Q: What is the target, and where does the binder sit?

A: It is 1,4-dihydroxy-2-naphthoyl-CoA hydrolase from Burkholderiales. The site is an exposed strand and a neighbouring helix, and a 66-residue minibinder pairs its third strand with that target strand.

Q: Here are the starting sequences.

Target: MTIDSYESVASRTPFVVRRRVRWSECDPAGVVYTGKFVDYLLAAVNLFYGNLVESDYRSFLKEVGVGTPCRGLEMDFRGALWPEDEFMIRVRVREIRRASFDMQVDAYQDSGREIFVGRFTGICIPGDGERKRVAIPEALRAALAKHADEAS

Binder: DIEAYLKELVSDLKDSLRGKGYEMLSYKPALFVSQGKPYLEVAATVKDKDDPKAPPRTFAMVEQLQ

Predicted starting complex, target first:
């Protein structure tokens, strides 16, 4: 029995998520709500984090004593999506600093049609949630570096 | 605390848009939860200063509220 998936990892290197739009994600006019595009980006980032380590990402962060919340993100909306549309989301690491990192998160279709272009900034903070920058742990830095275009 | 985050986010979005040649016509803030975490979004309707016939477009900036 094959279970249809609305979200799956299509490739780990380069990191690409395949997604299909659900009817529940669209407004009455049959177009994806703008807020849903942000959720698509964040879901792809969470899957990317799950690909960075061999174990559960939440458990890994607990072990190294940090959190990686979103410091900020920007999105440029380039195309609409309709119910049951399929599209890809690619996550690339663009810069790794001492306590933060930037990722480019792009959504597109196989035809090359662009859906959105996004930039995500993660910041490393103490595991207790205090809004204080701490250095990215070496294990996390090394994992991120594998997905930097220049370092691969 | 929300009000401070909103002011900063709107200011950041205005600066980003100006650098791209866009004029912000309006914006809508929204609070939402994604992947178990709260976020503040500002979505702006913008006009391309270099193409007055282009339809308005949407840009967004988002901040996690932890």
């Amino acid at each position: 029995m094959t279970i249809d998936s609305y979200e799956s990892v299509a490739s780990r290197t380069p990191f690409v998520v395949r997604r299909r739009v659900r009817w529940s994600e669209c407004d009455p006019a049959g177009v994806v709500y703008t807020g849903k595009f942000v959720d698509y980006l964040l879901a792809a980032v969470n899957l990317f984090y799950g690909n960075l380590v061999e174990s559960d990402y939440r458990s890994f962060l607990k072990e190294v004593g940090v959190g990686t919340p979103c410091r900020g993100l920007e999105m440029d909306f380039r195309g609409a999506l309709w119910p049951e549309d399929e599209f890809m989301i690619r996550v690339r690491v663009r810069e790794i600093r001492r306590a933060s990192f930037d990722m480019q998160v792009d959504a597109y279709q196989d035809s090359g049609r662009e859906i959105f272009v996004g930039r995500f900034t993660g910041i490393c903070i103490p595991g207790d949630g205090e809004r204080k920058r701490v250095a990215i742990p070496e294990a996390l830095r090394a994992a991120l570096a594998k997905h930097a275009d220049e370092a691969s | 605390d929300i009000e401070a985050y909103l002011k900063e986010l709107v200011s950041d979005l205005k600066d980003s848009l100006r650098g791209k040649g866009y004029e912000m016509l309006s914006y809508k803030p929204a609070l939402f939860v994604s992947q178990g975490k709260p976020y503040l979004e500002v979505a702006a309707t913008v006009k391309d200063k270099d193409d007055p016939k282009a339809p308005p477009r949407t840009f967004a900036m988002v901040e996690q509220l932890q």

How are mutations judged?

A: Every structure and every verdict on binding comes from computation, with nothing measured. Each step is compared with the working design, the best so far.

Q: The first step changes the binder's Q to E at position 64. What happens?

A: Q64, in the third strand, touches target P69 and C70 and hydrogen-bonds to the C70 backbone. Predicted binding is about the same, so the working design stays. E64 retains a backbone hydrogen bond but loses the packing, which suggests that packing matters little.

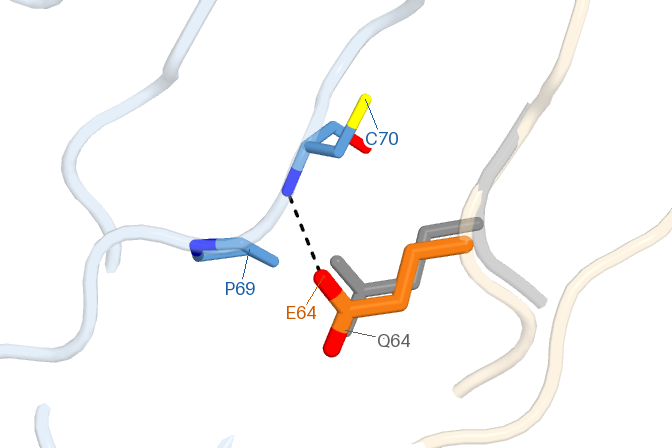
Q to E at position 64 beside target P69 and C70, with the old side chain gray, the new one orange and target residues blue. The close-ups each come from a single predicted structure, whose polar contacts are dashed; the text follows the consensus of the predictions, so the two can differ.

Q: What about S to R at position 16?

A: S16, in the binder's helix, hydrogen-bonds to target E74. Predicted binding is essentially unchanged, and serine stays. R16 lies against E74 and forms a salt bridge, while binder K20 loses its own bridge to E74, so one charge pair may simply replace another.

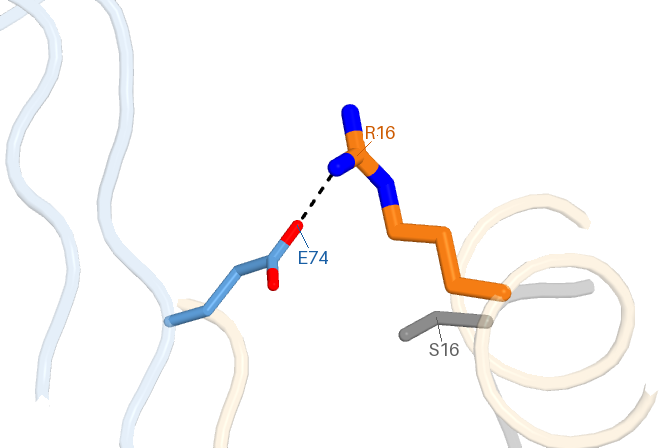
S to R at position 16, with target E74.

Q: And D to K at position 15 with Y to R at position 27?

A: Neither D15 in the binder's helix nor Y27 in its first strand has a lasting target contact. The variant is a far better predicted binder and becomes the working design. The new residues make no lasting contact either. Elsewhere, binder Y22 gains a hydrogen bond to target D76 and binder F59 gains contact with target E74 and M75, while binder F32, V62 and Q64 lose some packing. Added positive charge may suit this acidic site, but the contacts give no direct explanation, and neither mutation can be credited alone.

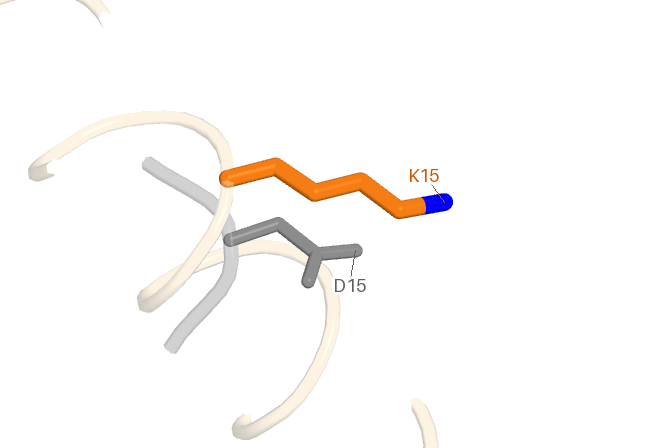
D to K at position 15, with no target residue near enough to draw.

Q: What does T to V at position 58 do?

A: T58, in the third strand, rests against target F77, and their backbones hydrogen-bond. The mutation is predicted to weaken binding and is dropped. Valine keeps both interactions, so the contacts don't explain the loss. With such similar shapes, threonine's hydroxyl may be the difference.

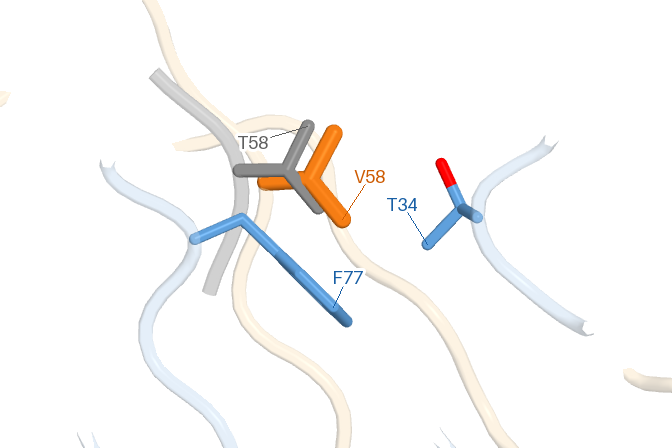
T to V at position 58, with target T34 and F77.

Q: How about S to H at position 16 with F to E at position 59?

A: S16 hydrogen-bonds to target E74, and F59, in the third strand, lies across target E74, M75 and D76. This is a far poorer predicted binder, with no reliable placement on the target. A glutamate between two acidic residues could be repelled, though the histidine may contribute too.

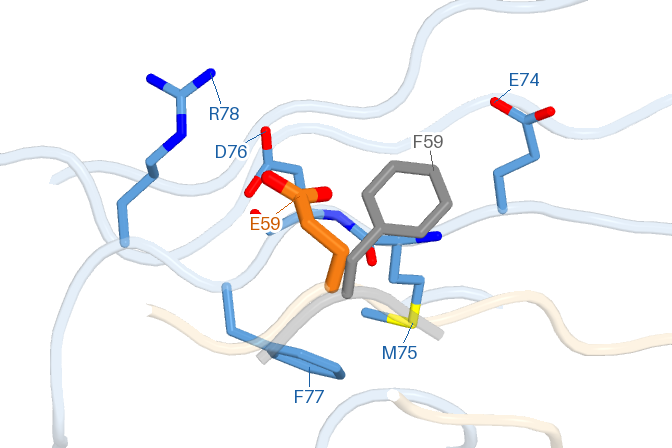
F to E at position 59, laid onto the earlier design's pose, with target E74 through R78.

Q: What comes of Y to Q at position 22 with V to F at position 62?

A: Y22, in the first strand, touches and hydrogen-bonds to target D76. V62, in the third, touches target L73 and pairs with its backbone. Together the mutations are predicted to weaken binding. Q22 loses hold of D76, while F62 keeps the L73 interactions and also reaches target V38 and M75. Binder Q35, R57 and Q64 gain packing too, so more contact need not mean a better prediction. Either mutation could be responsible.

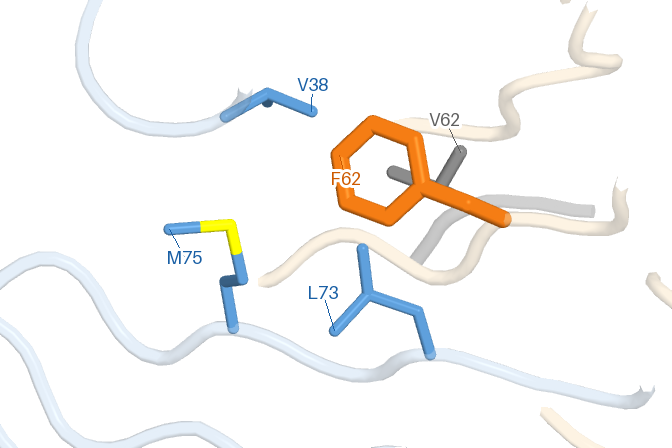
V to F at position 62, with target V38, L73 and M75.

Q: And F to V at position 32 with F to L at position 59?

A: F32, in the first strand, meets V38 on the target helix, and F59 covers target E74 through D76. The pair is predicted to weaken binding greatly, and no dependable bound arrangement emerges. Shrinking both aromatic residues may remove support from the helix and the strand at once.

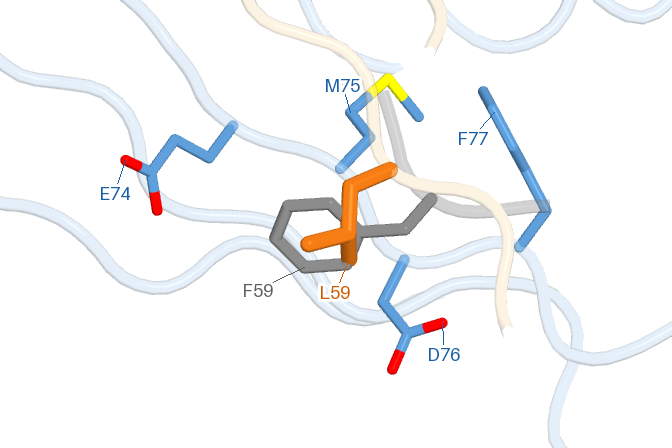
F to L at position 59, with target E74 through F77.

Q: What if F to L at position 59 comes with E to I at position 63?

A: F59 spans target E74 through D76, while E63, on the same binder strand, only grazes target R71 and G72. The result is a poorer predicted binder. I63 stays just as peripheral, L59 keeps only D76, and binder Y22 loses its hydrogen bond. Reduced coverage by leucine is a plausible cause, though it is not isolated here.

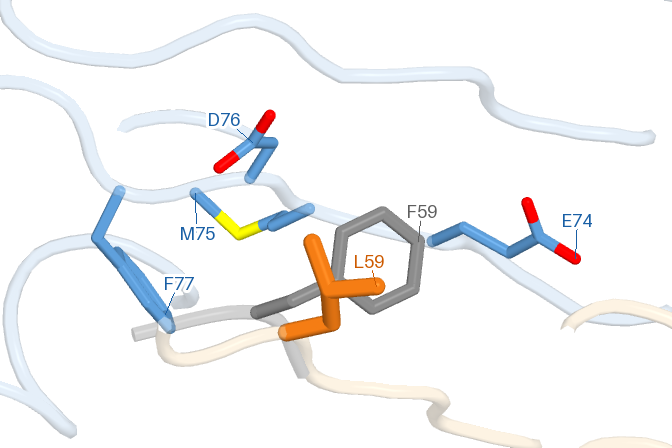
F to L at position 59, beside target E74, M75, D76 and F77.

Q: What about F to V at position 59 alone?

A: The phenylalanine ring lies along target E74, M75 and D76. Valine gives a far poorer predicted binder, whose position on the target is uncertain. This loss belongs to position 59, where valine is probably too short to replace the ring.

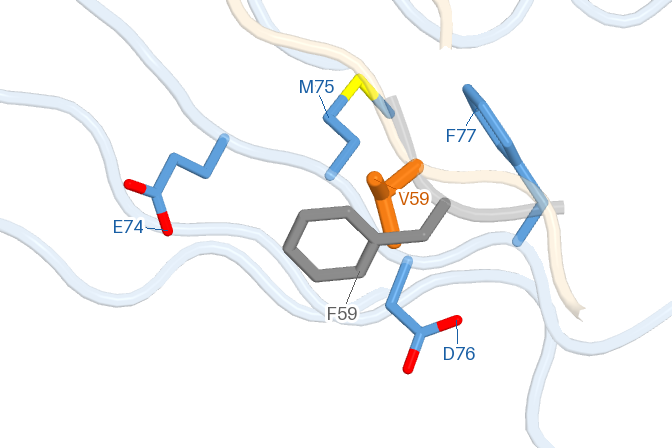
F to V at position 59, with target E74 through F77.

Q: And F to I at position 59?

A: Again the ring starts against target E74 through D76. Isoleucine is predicted to weaken binding, so F59 stays. I59 reaches E74 and D76 but misses M75, and binder Y22 loses its hydrogen bond, although binder Q35, V62 and Q64 gain packing. A broad, flat side chain seems to fit this strand better than a branched one.

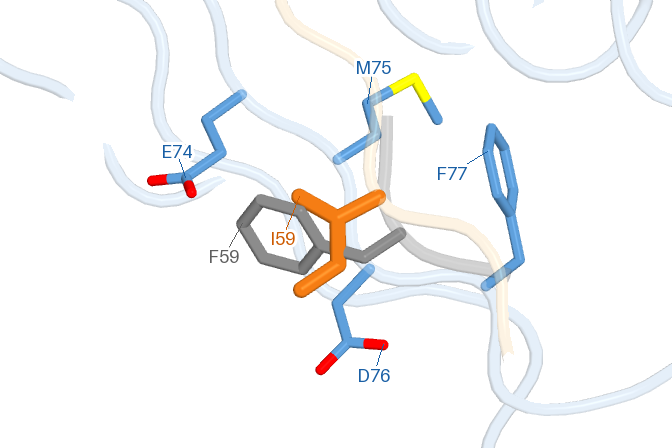
F to I at position 59, with target E74 through F77.

Q: What follows from Q to T at position 35 with A to Y at position 60?

A: Q35, in a binder loop, hydrogen-bonds to target N46. A60, in the third strand, pairs with the backbone of target M75 and touches F77. The step is predicted to weaken binding sharply and yields no trustworthy complex. Tyrosine may be too bulky to let the strands meet, or threonine too short to reach N46.

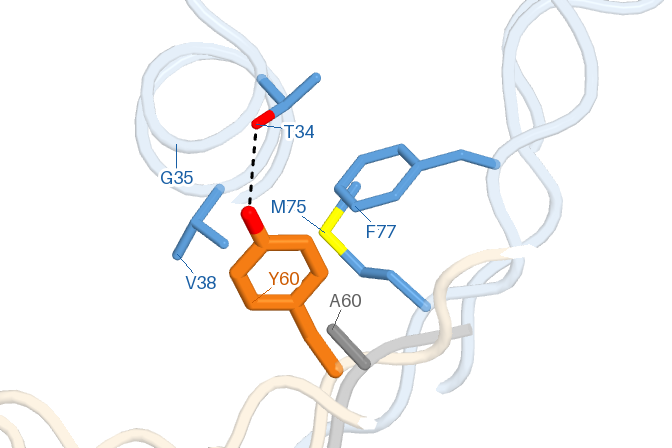
A to Y at position 60, with target T34, G35, V38, M75 and F77.

Q: How does S to T at position 16 fare?

A: S16 hydrogen-bonds from the binder's helix to target E74. The variant is a better predicted binder and becomes the working design. T16 only brushes E74, so the contacts don't account for the gain. Its extra methyl group might help the binder's own packing.

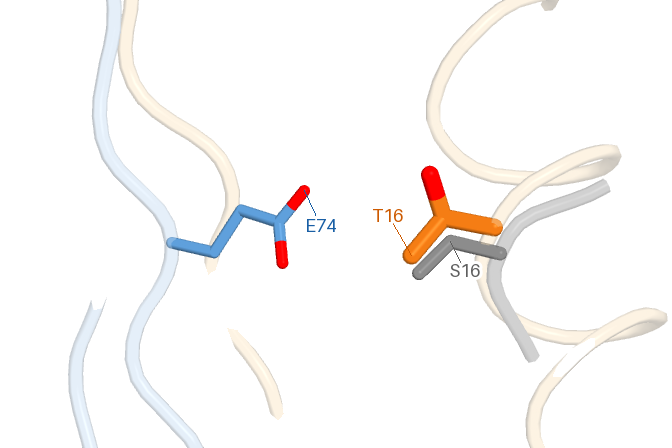
S to T at position 16, with target E74.

Q: What about R to V at position 57?

A: R57, in the third strand, forms a salt bridge with target D76 and lies against target R78 despite their like charges. Valine is predicted to weaken binding severely, and the binder can no longer be placed with confidence. Arginine's reach and salt bridge probably outweigh any repulsion.

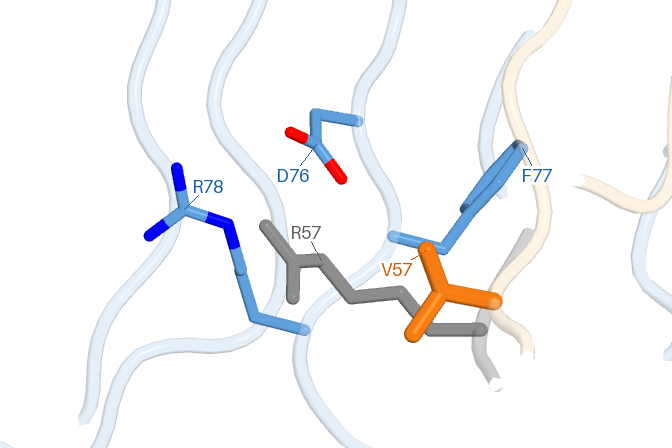
R to V at position 57, with target D76, F77 and R78.

Q: And R to S at position 57 with T to F at position 58?

A: R57 engages target D76 and R78, while T58 touches target F77 and bonds to its backbone. This is a far poorer predicted binder. S57 merely skims F77, F58 keeps the threonine's interactions, and binder V62 gains contact with target V38. The missing salt bridge is a likely contributor, in line with the previous step.

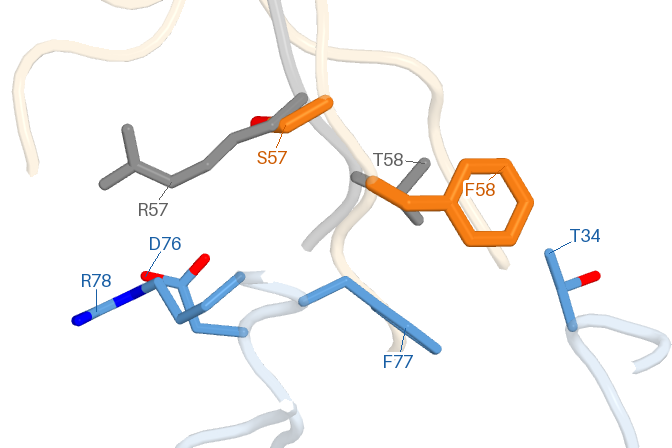
R to S at position 57 and T to F at position 58, with target T34, D76, F77 and R78.

Q: What of T to M at position 58 with A to E at position 60?

A: Both old residues touch target F77, and their backbones pair with target F77 and M75 respectively. The mutations are predicted to weaken binding greatly. Those contacts all persist, though binder Q35 loses its hydrogen bond to target N46. Placing a charge against a hydrophobic patch may be costly, but methionine's share is unknown.

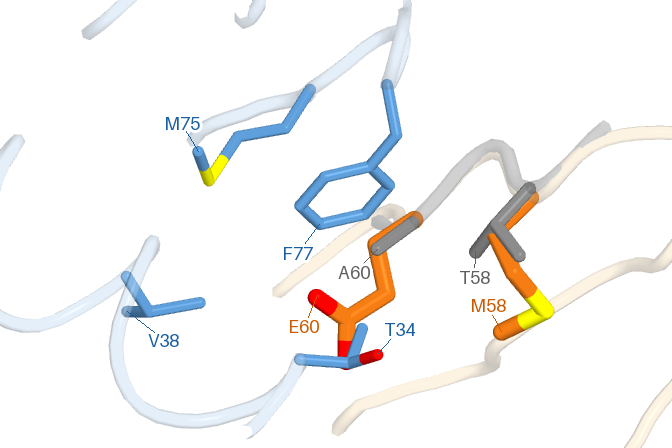
T to M at position 58 and A to E at position 60, with target T34, V38, M75 and F77.

Q: What does T to F at position 58 do by itself?

A: T58 has its packing and backbone bond with target F77. The variant is a poorer predicted binder, so threonine stays. F58 preserves both contacts, leaving the loss unexplained, though like valine it lacks the hydroxyl. The larger drop when serine also replaces R57 supports a role for that arginine.

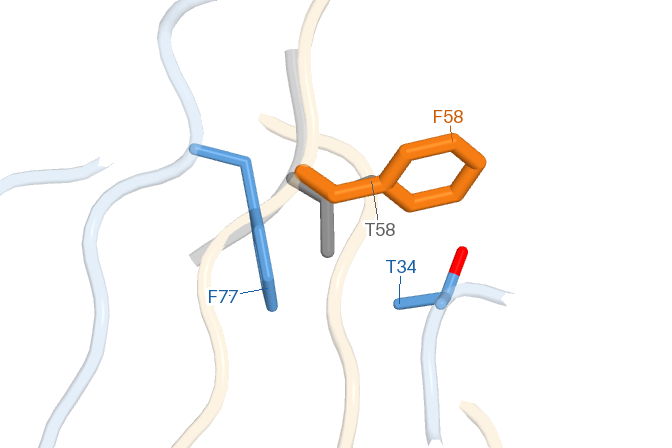
T to F at position 58, with target T34 and F77.

Q: And Y to L at position 22?

A: Y22 reaches from the first strand to touch and hydrogen-bond to target D76. Leucine is predicted to strengthen binding and joins the working design. L22 has no persistent target contact, and binder R57 stops leaning on target R78, although their charges remain close. The tyrosine's hydrogen bond appears dispensable. Leucine may pack better within the binder, but the contacts don't establish that.

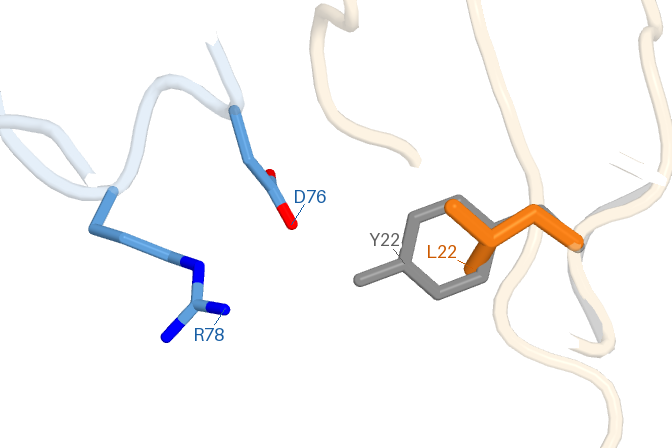
Y to L at position 22, with target D76 and R78.

Q: Which design is best overall?

A: It carries D to K at position 15, S to T at position 16, Y to L at position 22 and Y to R at position 27. It is a far better predicted binder than the start, with a confidently modelled interface.

Final sequence: DIEAYLKELVSDLKKTLRGKGLEMLSRKPALFVSQGKPYLEVAATVKDKDDPKAPPRTFAMVEQLQ

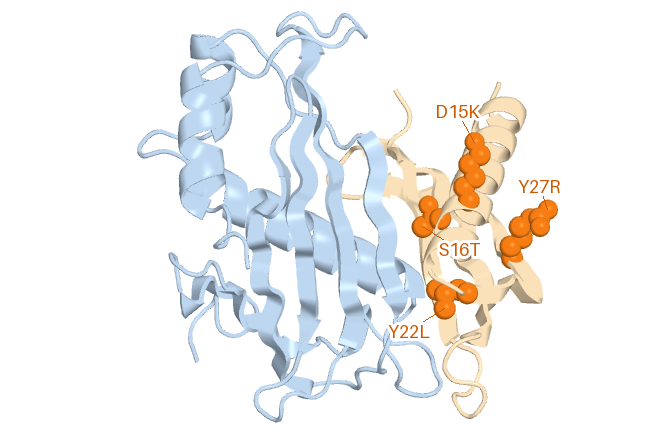
The whole final complex, with the target pale blue, the binder pale orange and side chains that differ from the start as orange spheres.

Q: What does this target want from a binder?

A: The predictions favor strand pairing, with the backbones of binder T58, A60 and V62 bonded to target F77, M75 and L73. Single mutations support arginine at binder position 57 for the salt bridge to target D76, threonine at 58, and an aromatic ring at 59 across target E74 through D76. Small nonpolar residues at 60 and 62 also seem preferred, though that evidence comes only from paired mutations.

Around this core, binder F32 and Y39 cover target V38 and L42, while binder S34 and Q35 hydrogen-bond to target D39 and N46. Binder M61, Q64 and Q66 add contacts with target E74, C70 and R131.

The predictions argue against shortening binder residues 57 or 59, making 58 hydrophobic, and probably adding bulk or charge at 60. They favor keeping that strand intact and tuning positions with little direct contact: threonine at 16, leucine at 22, and lysine at 15 together with arginine at 27.